# Side-chain swaps in a minibinder against precorrin-2 dehydrogenase

This site on precorrin-2 dehydrogenase from Bacteroidia poses a problem of mixed chemistry. Lysines and arginines lie among neutral polar groups and scattered hydrophobic side chains, so a binder has to cover the nonpolar surface while finding partners for the polar atoms it takes away from water.

The target sequence, which may be a single domain, is: MANQNFLPIAIDIANQKILIVGGGQSAYSKLKILQRHNAEVEILAIDVCDEIKNSGVKYMQAPYHKSYLKDYLMLYSCSNNAELDRQIEKDCREEKVLVNIHDKPSRCQFVSPAIYRHGNISVAVSSNGENVYESIRIRNLIKDKLQLED

The starting minibinder, 76 residues long, is: HPLTLFEQLMILMDRLFRLERQGRRADKGKARVVRAKIKATIRRMAEAGDDPYLDPYALMGNVRRIAEERGMTFHY

Computed backbone of the complex, before any changes:
């Protein structure tokens, strides 16, 4: 395990753009979650699935180039292309764009916690990126407790 | 309160790891069946969409990574 230490934070995404590189089902799944947070998301992929096309999101059908990075706060790579992911990680670190590489937690600068929202409260459970299942189990316990406190 | 799909997945994952750790020839068929149930459960989670903050494809990636670390092969 890389000696990673993830600080739990809440980041303000107002007036910021988030880029997803990849146009398949994993990209669409990430898009839906980000849109629930009212994030401004754009998609960059050579091939874009119908769900993304029908979502109303802005998408660009083009190959990745480093020049895209200057306009984004954060990037999620859902490309399933190891060579491209290495390039994206390198470029993001150089350009100071926060990067998450799908399926490669050791290459990520940030990880997605297990999230539950109730009204204006967001609950985020993180295991320092080490145990996604335990994070989800604990998030579910908290969710169940809140519902039972009517 | 019935088991959620996530809870069912955790039980299947635990059973798979126990079967693979034992490494018995008689358990190879059982492990194959459990792997199939894991894949189906993840697909059902994606299709159900009843947890708006859960990314089932992130769970698929994690399962695949764990399988690779333990010398198992998972096909989605």
């Amino acid at each position: 395990m890389a000696n990673q230490n993830f600080l739990p934070i809440a980041i303000d995404i107002a007036n910021q753009k988030i880029l997803i590189v990849g146009g398949g089902q994993s990209a669409y799944s990430k898009l839906k979650i980000l849109q629930r947070h009212n994030a401004e998301v754009e998609i960059l992929a050579i091939d874009v699935c119908d769900e993304i096309k029908n979502s109303g999101v802005k998408y660009m059908q083009a190959p990745y180039h480093k020049s895209y990075l200057k306009d984004y706060l954060m990037l999620y790579s859902c490309s399933n292309n190891a060579e491209l992911d290495r390039q994206i990680e390198k470029d993001c670190r150089e350009e100071k764009v926060l990067v998450n590489i799908h399926d490669k937690p050791s290459r990520c600068q940030f990880v997605s916690p297990a999230i539950y929202r109730h009204g204006n409260i967001s609950v985020a459970v993180s295991s320092n990126g080490e145990n996604v299942y335990e994070s989800i189990r604990i998030r579910n316990l908290i969710k169940d407790k809140l519902q039972l406190e009517d | 309160h019935p088991l959620t799909l996530f809870e069912q997945l955790m039980i299947l994952m635990d059973r798979l790891f126990r079967l693979e750790r034992q490494g018995r020839r008689a358990d190879k068929g059982k492990a194959r069946v459990v792997r199939a149930k894991i894949k189906a459960t993840i697909r059902r989670m994606a299709e159900a969409g009843d947890d708006p903050y859960l990314d089932p494809y992130a769970l698929m990636g994690n399962v695949r990574r764990i399988a690779e670390e333990r010398g198992m092969t998972f096909h989605y």

All structures and binding effects described here come from computation, and none has been measured. A script chooses the swaps, and each variant is built on and compared with the incumbent, the best design up to that point. The first incumbent is the starting design, which the model cannot place on the target with confidence.

## M10E

Predicted engagement of the target by the M10E variant intensifies greatly. The new glutamate, in the binder's first helix, grazes target Y133 and R137. A carboxylate is a plausible neighbor for an arginine, but such light contact does not explain so large a gain, and the methionine version offers no reliable structure for comparison. M10E becomes the incumbent.

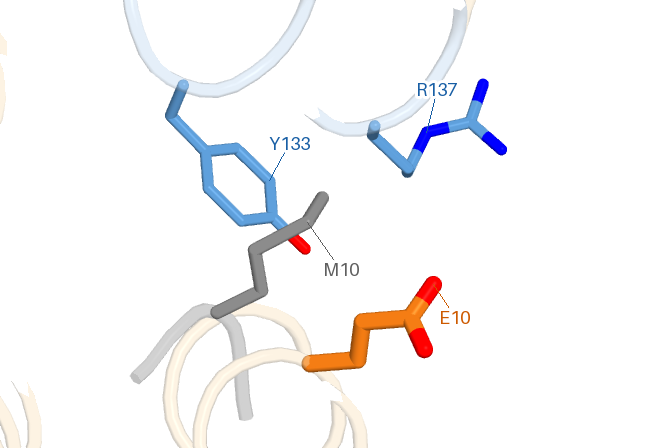
M10E beside target Y133 and R137, with the old side chain in gray, the new one in orange and target residues in blue. These views use one predicted model apiece and draw its polar contacts as dashes; the text follows the consensus of the predictions, so the two can differ.

## P56A

Due to P56A, the modelled interaction is severely undermined. Binder P56, at the start of the third helix, only brushes target S29, yet with alanine there the binder no longer has a dependable placement. Proline restricts backbone rotation and suits the first turn of a helix, so its value may lie in shaping the binder. The proline stays.

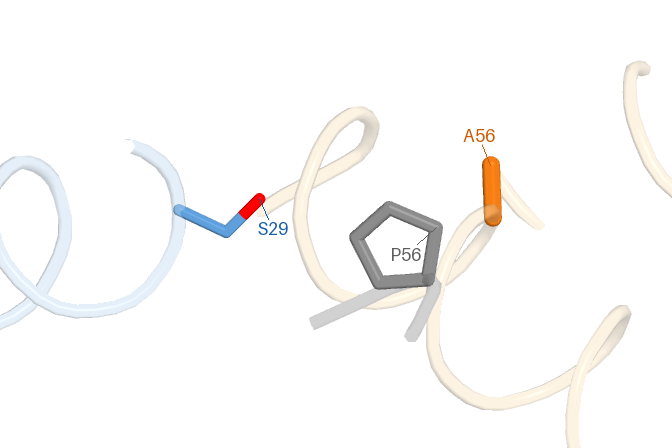
P56A, shown with target S29.

## Y76R

The Y76R variant is predicted to bind about as tightly as the incumbent. The binder's terminal tyrosine lies lightly against target E134 and R137, while the arginine finds no lasting partner. Elsewhere, hydrogen bonds appear from the backbone of binder P52 to target R36 and from binder N62 to the backbone of target E130. These bring no net gain, and the swap is not kept.

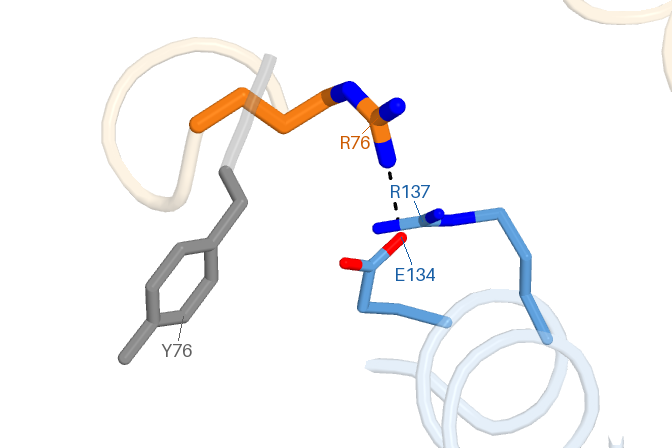
Y76R, shown with target E134 and R137.

## R15Q/N62Q

The computed outcome of R15Q/N62Q is a more stable complex. Binder position 15, in the first helix, makes no regular contact with the target as either residue. In the third helix, binder N62 rests against target N131 and V132 and hydrogen-bonds to the backbone of V132 and Y133. Glutamine keeps all of this and adds a hydrogen bond to target N131.

Its extra methylene probably gives the amide the reach to serve both the backbone and the neighboring side chain, although a contribution from R15Q cannot be excluded. Both swaps pass into the incumbent.

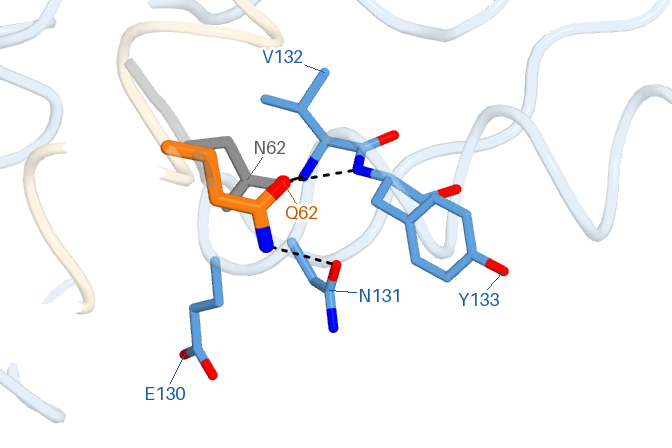
N62Q among target E130, N131, V132 and Y133.

## P56A on the M10E/R15Q/N62Q background

With P56A on this background, predicted engagement wanes sharply. Alanine gives up the proline's light touch on target S29. Binder D55, next in the chain, also loses its hydrogen bond to S29, and binder F6 comes away from target N140. The effect on D55 supports the inference that the proline positions the residues around it. The incumbent stands.

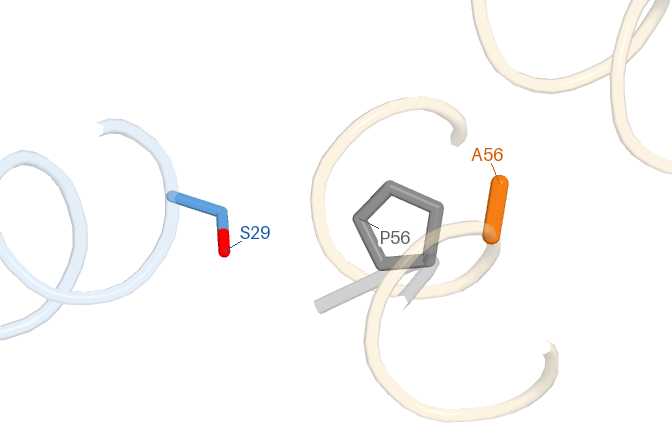
The P56A swap near target S29.

## E20Q/E47A/R70H

Due to E20Q/E47A/R70H, the predicted interaction is reinforced. The swaps fall in the binder's first, second and third helices respectively, and none of these positions holds a contact with the target before or after. The differences appear elsewhere: binder A58 settles against target V132 and binder Y76 hydrogen-bonds to target H102, while binder F6 leaves target N140.

Replacing these charged side chains may alter the binder's electrostatics or how its helices sit together, but the contacts reveal no direct cause and no swap can be singled out. All three are carried forward.

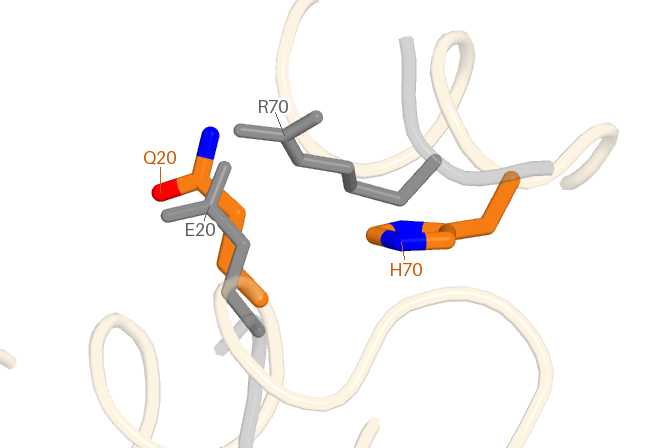
E20Q and R70H, with no target residue close enough to be drawn.

## Q62T/R65L

The Q62T/R65L variant is expected to bind far less tightly than the incumbent. At binder position 62, the short, branched threonine keeps the hydrogen bond to the backbone of target V132 but loses those to N131 and the Y133 backbone. One turn along the helix, binder R65 forms a salt bridge with target D103 and leans on P105, and leucine does neither.

Binder F6 regains target N140, while binder Y76 loses its bond to target H102. Both swaps remove polar contacts, so either could account for the drop, and neither is kept.

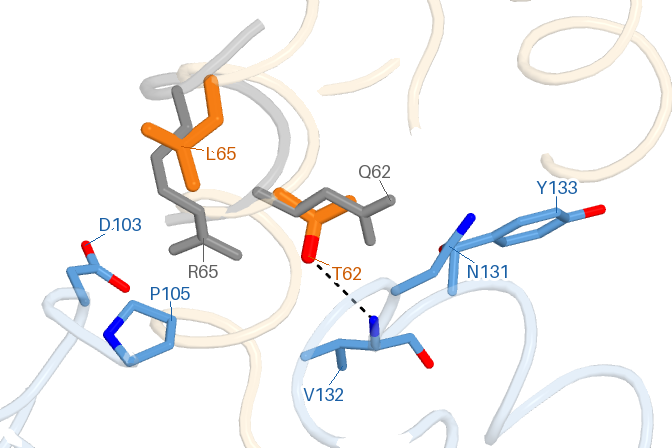
Q62T and R65L, shown with target D103, P105, N131, V132 and Y133.

## L59V/Q62N

In the model, L59V/Q62N strongly destabilizes the complex. Binder L59, in the third helix, fits against the hydrophobic patch of target V132, Y133 and I136, whereas the shorter valine only skims V132 and I136. Asparagine at binder position 62 retains the backbone hydrogen bonds but no longer engages target N131.

Binder A58 also parts from target V132, and binder Y76 from target H102 and D103. Shortening two side chains on one helical face probably leaves the patch poorly covered, though their shares cannot be separated. The incumbent keeps L59 and Q62.

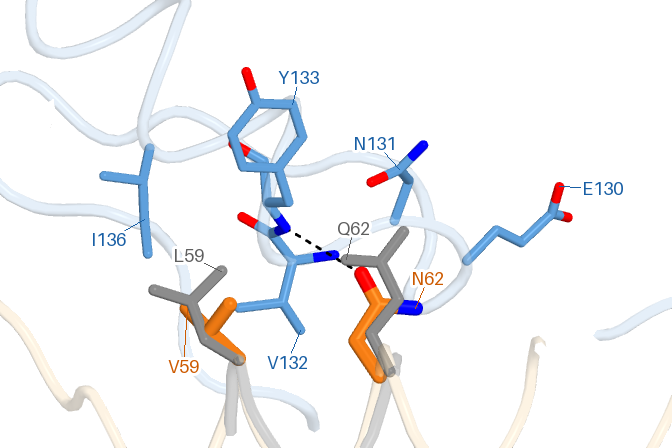
Q62N and L59V, shown with target E130, N131, V132, Y133 and I136.

## R64K

Computed engagement of the target by the R64K variant is essentially unchanged. Binder R64, in the third helix, forms a salt bridge with target D103 and a hydrogen bond to its backbone, but it also sits near the like charge of target K104. Lysine keeps the salt bridge and sheds both the backbone bond and that close approach. The loss and the relief may cancel, which suggests that positive charge is the useful feature. R64 remains.

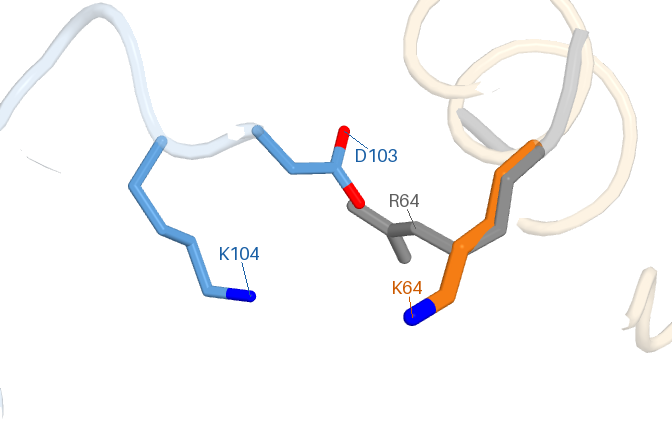
R64K beside target D103 and K104.

## P56K

Due to P56K, the predicted interaction is greatly weakened. Despite its length, lysine finds no stable partner where the proline brushes target S29. As with alanine, binder D55 loses its hydrogen bond to S29. Binder Y76 also lets go of target H102, and binder R64 moves away from target K104. A long, charged side chain fails much as a small one does, pointing again to proline's backbone constraint. The swap is discarded.

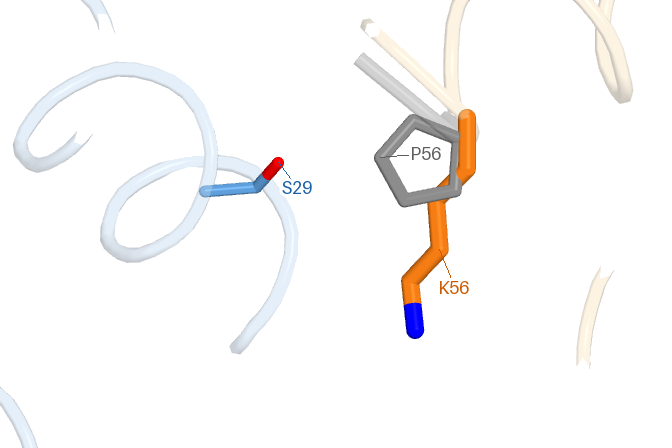
P56K, shown with target S29.

## P56E/Y57F

The P56E/Y57F variant is predicted to bind much less tightly than the incumbent. Binder Y57 ordinarily lies across target Q25, S26 and S29, a polar surface that could suit its hydroxyl. With that hydroxyl and the adjacent proline both gone, the model finds no trustworthy arrangement of the complex. Because replacing P56 alone is already so costly, this says little about phenylalanine at position 57. Neither swap is adopted.

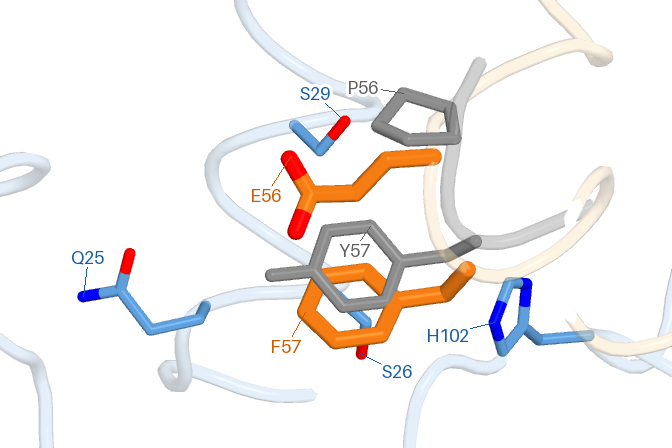
Y57F and P56E, shown with target Q25, S26, S29 and H102.

## E10I

By prediction, E10I leaves the stability of the complex about where it was. In the incumbent, binder E10 rests against target Y133, and isoleucine does the same, while binder F6 picks up contact with target N140. The negative charge therefore seems dispensable on this background, which argues against a simple charge-pairing explanation for M10E. Why methionine fares so poorly in the starting design remains unexplained. E10 is retained.

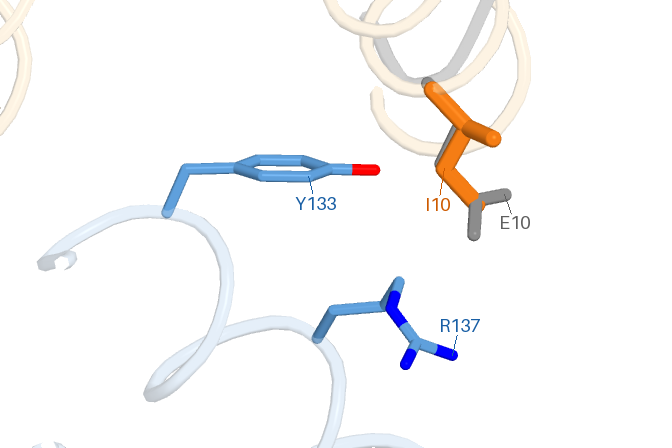
E10I beside target Y133 and R137.

## D55N

Modelled engagement of the target by the D55N variant wanes. Binder D55, in the loop before the third helix, hydrogen-bonds to target S29, forms a salt bridge with K30 and nestles against I33. Asparagine makes only glancing contact with these residues. Binder Y53 gains a hydrogen bond to target H37, and binder Y76 loses its bond to target H102.

Since aspartate and asparagine are nearly the same shape, the likely difference is the charge, which pairs with the target lysine and makes a stronger hydrogen-bond acceptor. D55 stays.

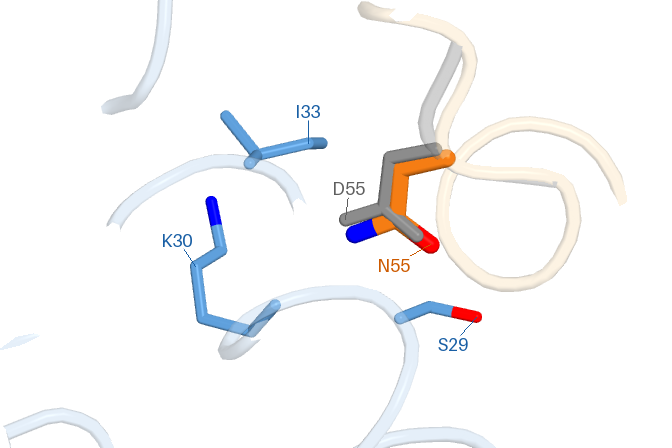
D55N, shown with target S29, K30 and I33.

## D55E/A58F/R64Q

Due to D55E/A58F/R64Q, the computed interaction is badly undermined. The variant cannot be placed with confidence, so any explanation rests on the incumbent's contacts. Glutamate lengthens the binder side chain that fits target S29 and K30, phenylalanine puts a large ring where binder A58 meets target V132, and glutamine removes the charge that pairs with target D103. Any of these could be responsible, and all are dropped.

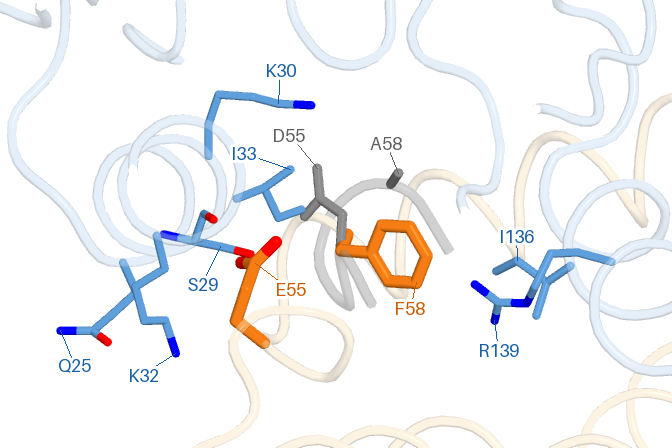
D55E and A58F, with the variant laid onto the incumbent's pose, shown with target Q25, S29, K30, K32, I33, I136 and R139.

## M13W/P52D/Q62H

The complex with the M13W/P52D/Q62H variant is predicted to be weaker than the incumbent's. In the binder's first helix, tryptophan contacts target Y133 just as M13 does. In the loop, aspartate preserves binder P52's contact and backbone hydrogen bond with target R36 and adds a salt bridge to it. Histidine at binder position 62 still bonds to target N131 and lies against N131 and V132, but loses the hydrogen bonds to the V132 and Y133 backbone.

Binder R65 gains a bond to the backbone of target D103, while binder F17, A58 and Y76 lose their contacts with target Y133, V132 and H102, respectively. The missing bonds at position 62 are a plausible cause, as is crowding by the tryptophan. The new salt bridge does not rescue the combination, and the incumbent stands.

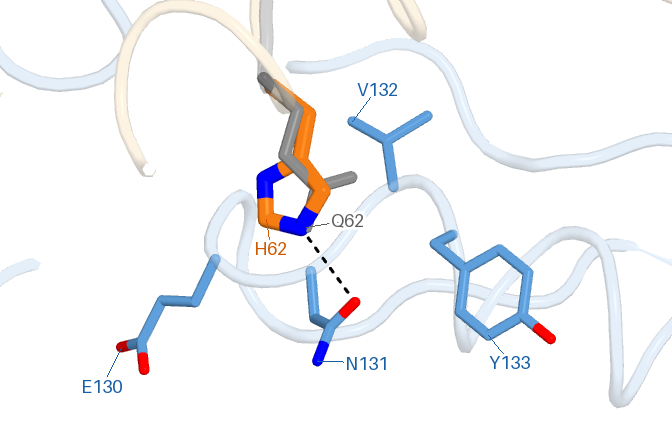
Q62H among target E130, N131, V132 and Y133.

## A58N

The predicted outcome of A58N is a less stable complex. Binder A58 sits against target V132. Asparagine gives up that contact and hydrogen-bonds to target H102, while binder Y76 loses its own bond to the same histidine. The variant thus seems to trade one hydrogen bond for another at the cost of a nonpolar contact. The alanine is kept.

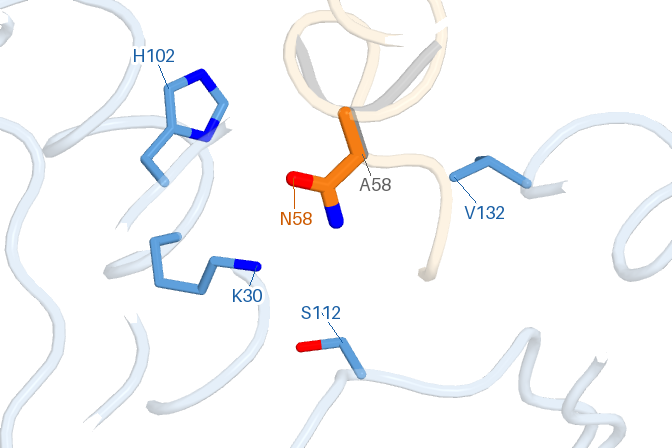
A58N, shown with target K30, H102, S112 and V132.

## The final design and what the target wants

The best design carries M10E/R15Q/E20Q/E47A/N62Q/R70H. It has a confidently modelled interface and is predicted to bind far better than the starting design.

Its sequence is: HPLTLFEQLEILMDQLFRLQRQGRRADKGKARVVRAKIKATIRRMAAAGDDPYLDPYALMGQVRRIAEEHGMTFHY

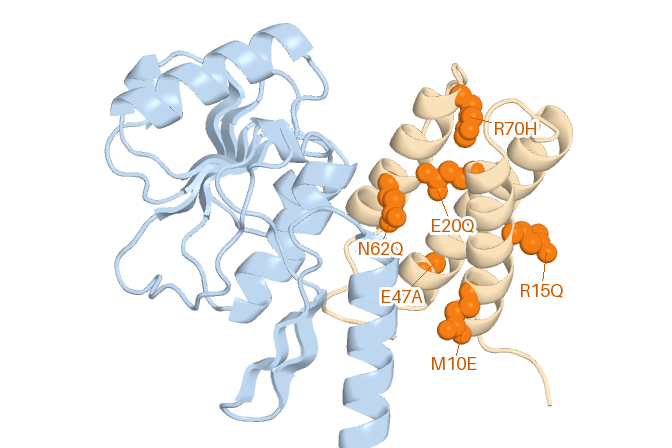
The final complex, with the target in pale blue, the binder in pale orange and side chains that differ from the start as orange spheres.

The predictions favor close coverage of the target's V132, Y133 and I136 patch. Binder F6, L9, E10, M13 and F17 gather around Y133 from the first helix, where position 10 accepts glutamate or isoleucine. The third helix supplies a small nonpolar residue at 58 and leucine at 59. Beside them, glutamine at 62 is the only residue tried that hydrogen-bonds both to target N131 and to the backbone of V132 and Y133, although it is never varied alone.

Around this patch, the predictions favor matched charges: aspartate at binder position 55 for target S29 and K30, arginine or lysine at 64 for target D103, and probably arginine at 65 for the same aspartate. Binder D51 pairs with target R139, P52 and Y53 cover target R36, Y57 lies over target Q25, S26 and S29, and Y76 bonds to target H102 and D103, though the individual worth of these contacts is not established.

The clearest thing to avoid is replacing binder P56, since every variant without it is predicted to bind far more weakly despite how little target it touches. The predictions also count against neutralizing binder D55 or putting asparagine at 58 and, less certainly, against adding bulk at 58 or shortening the side chains at 59 and 62.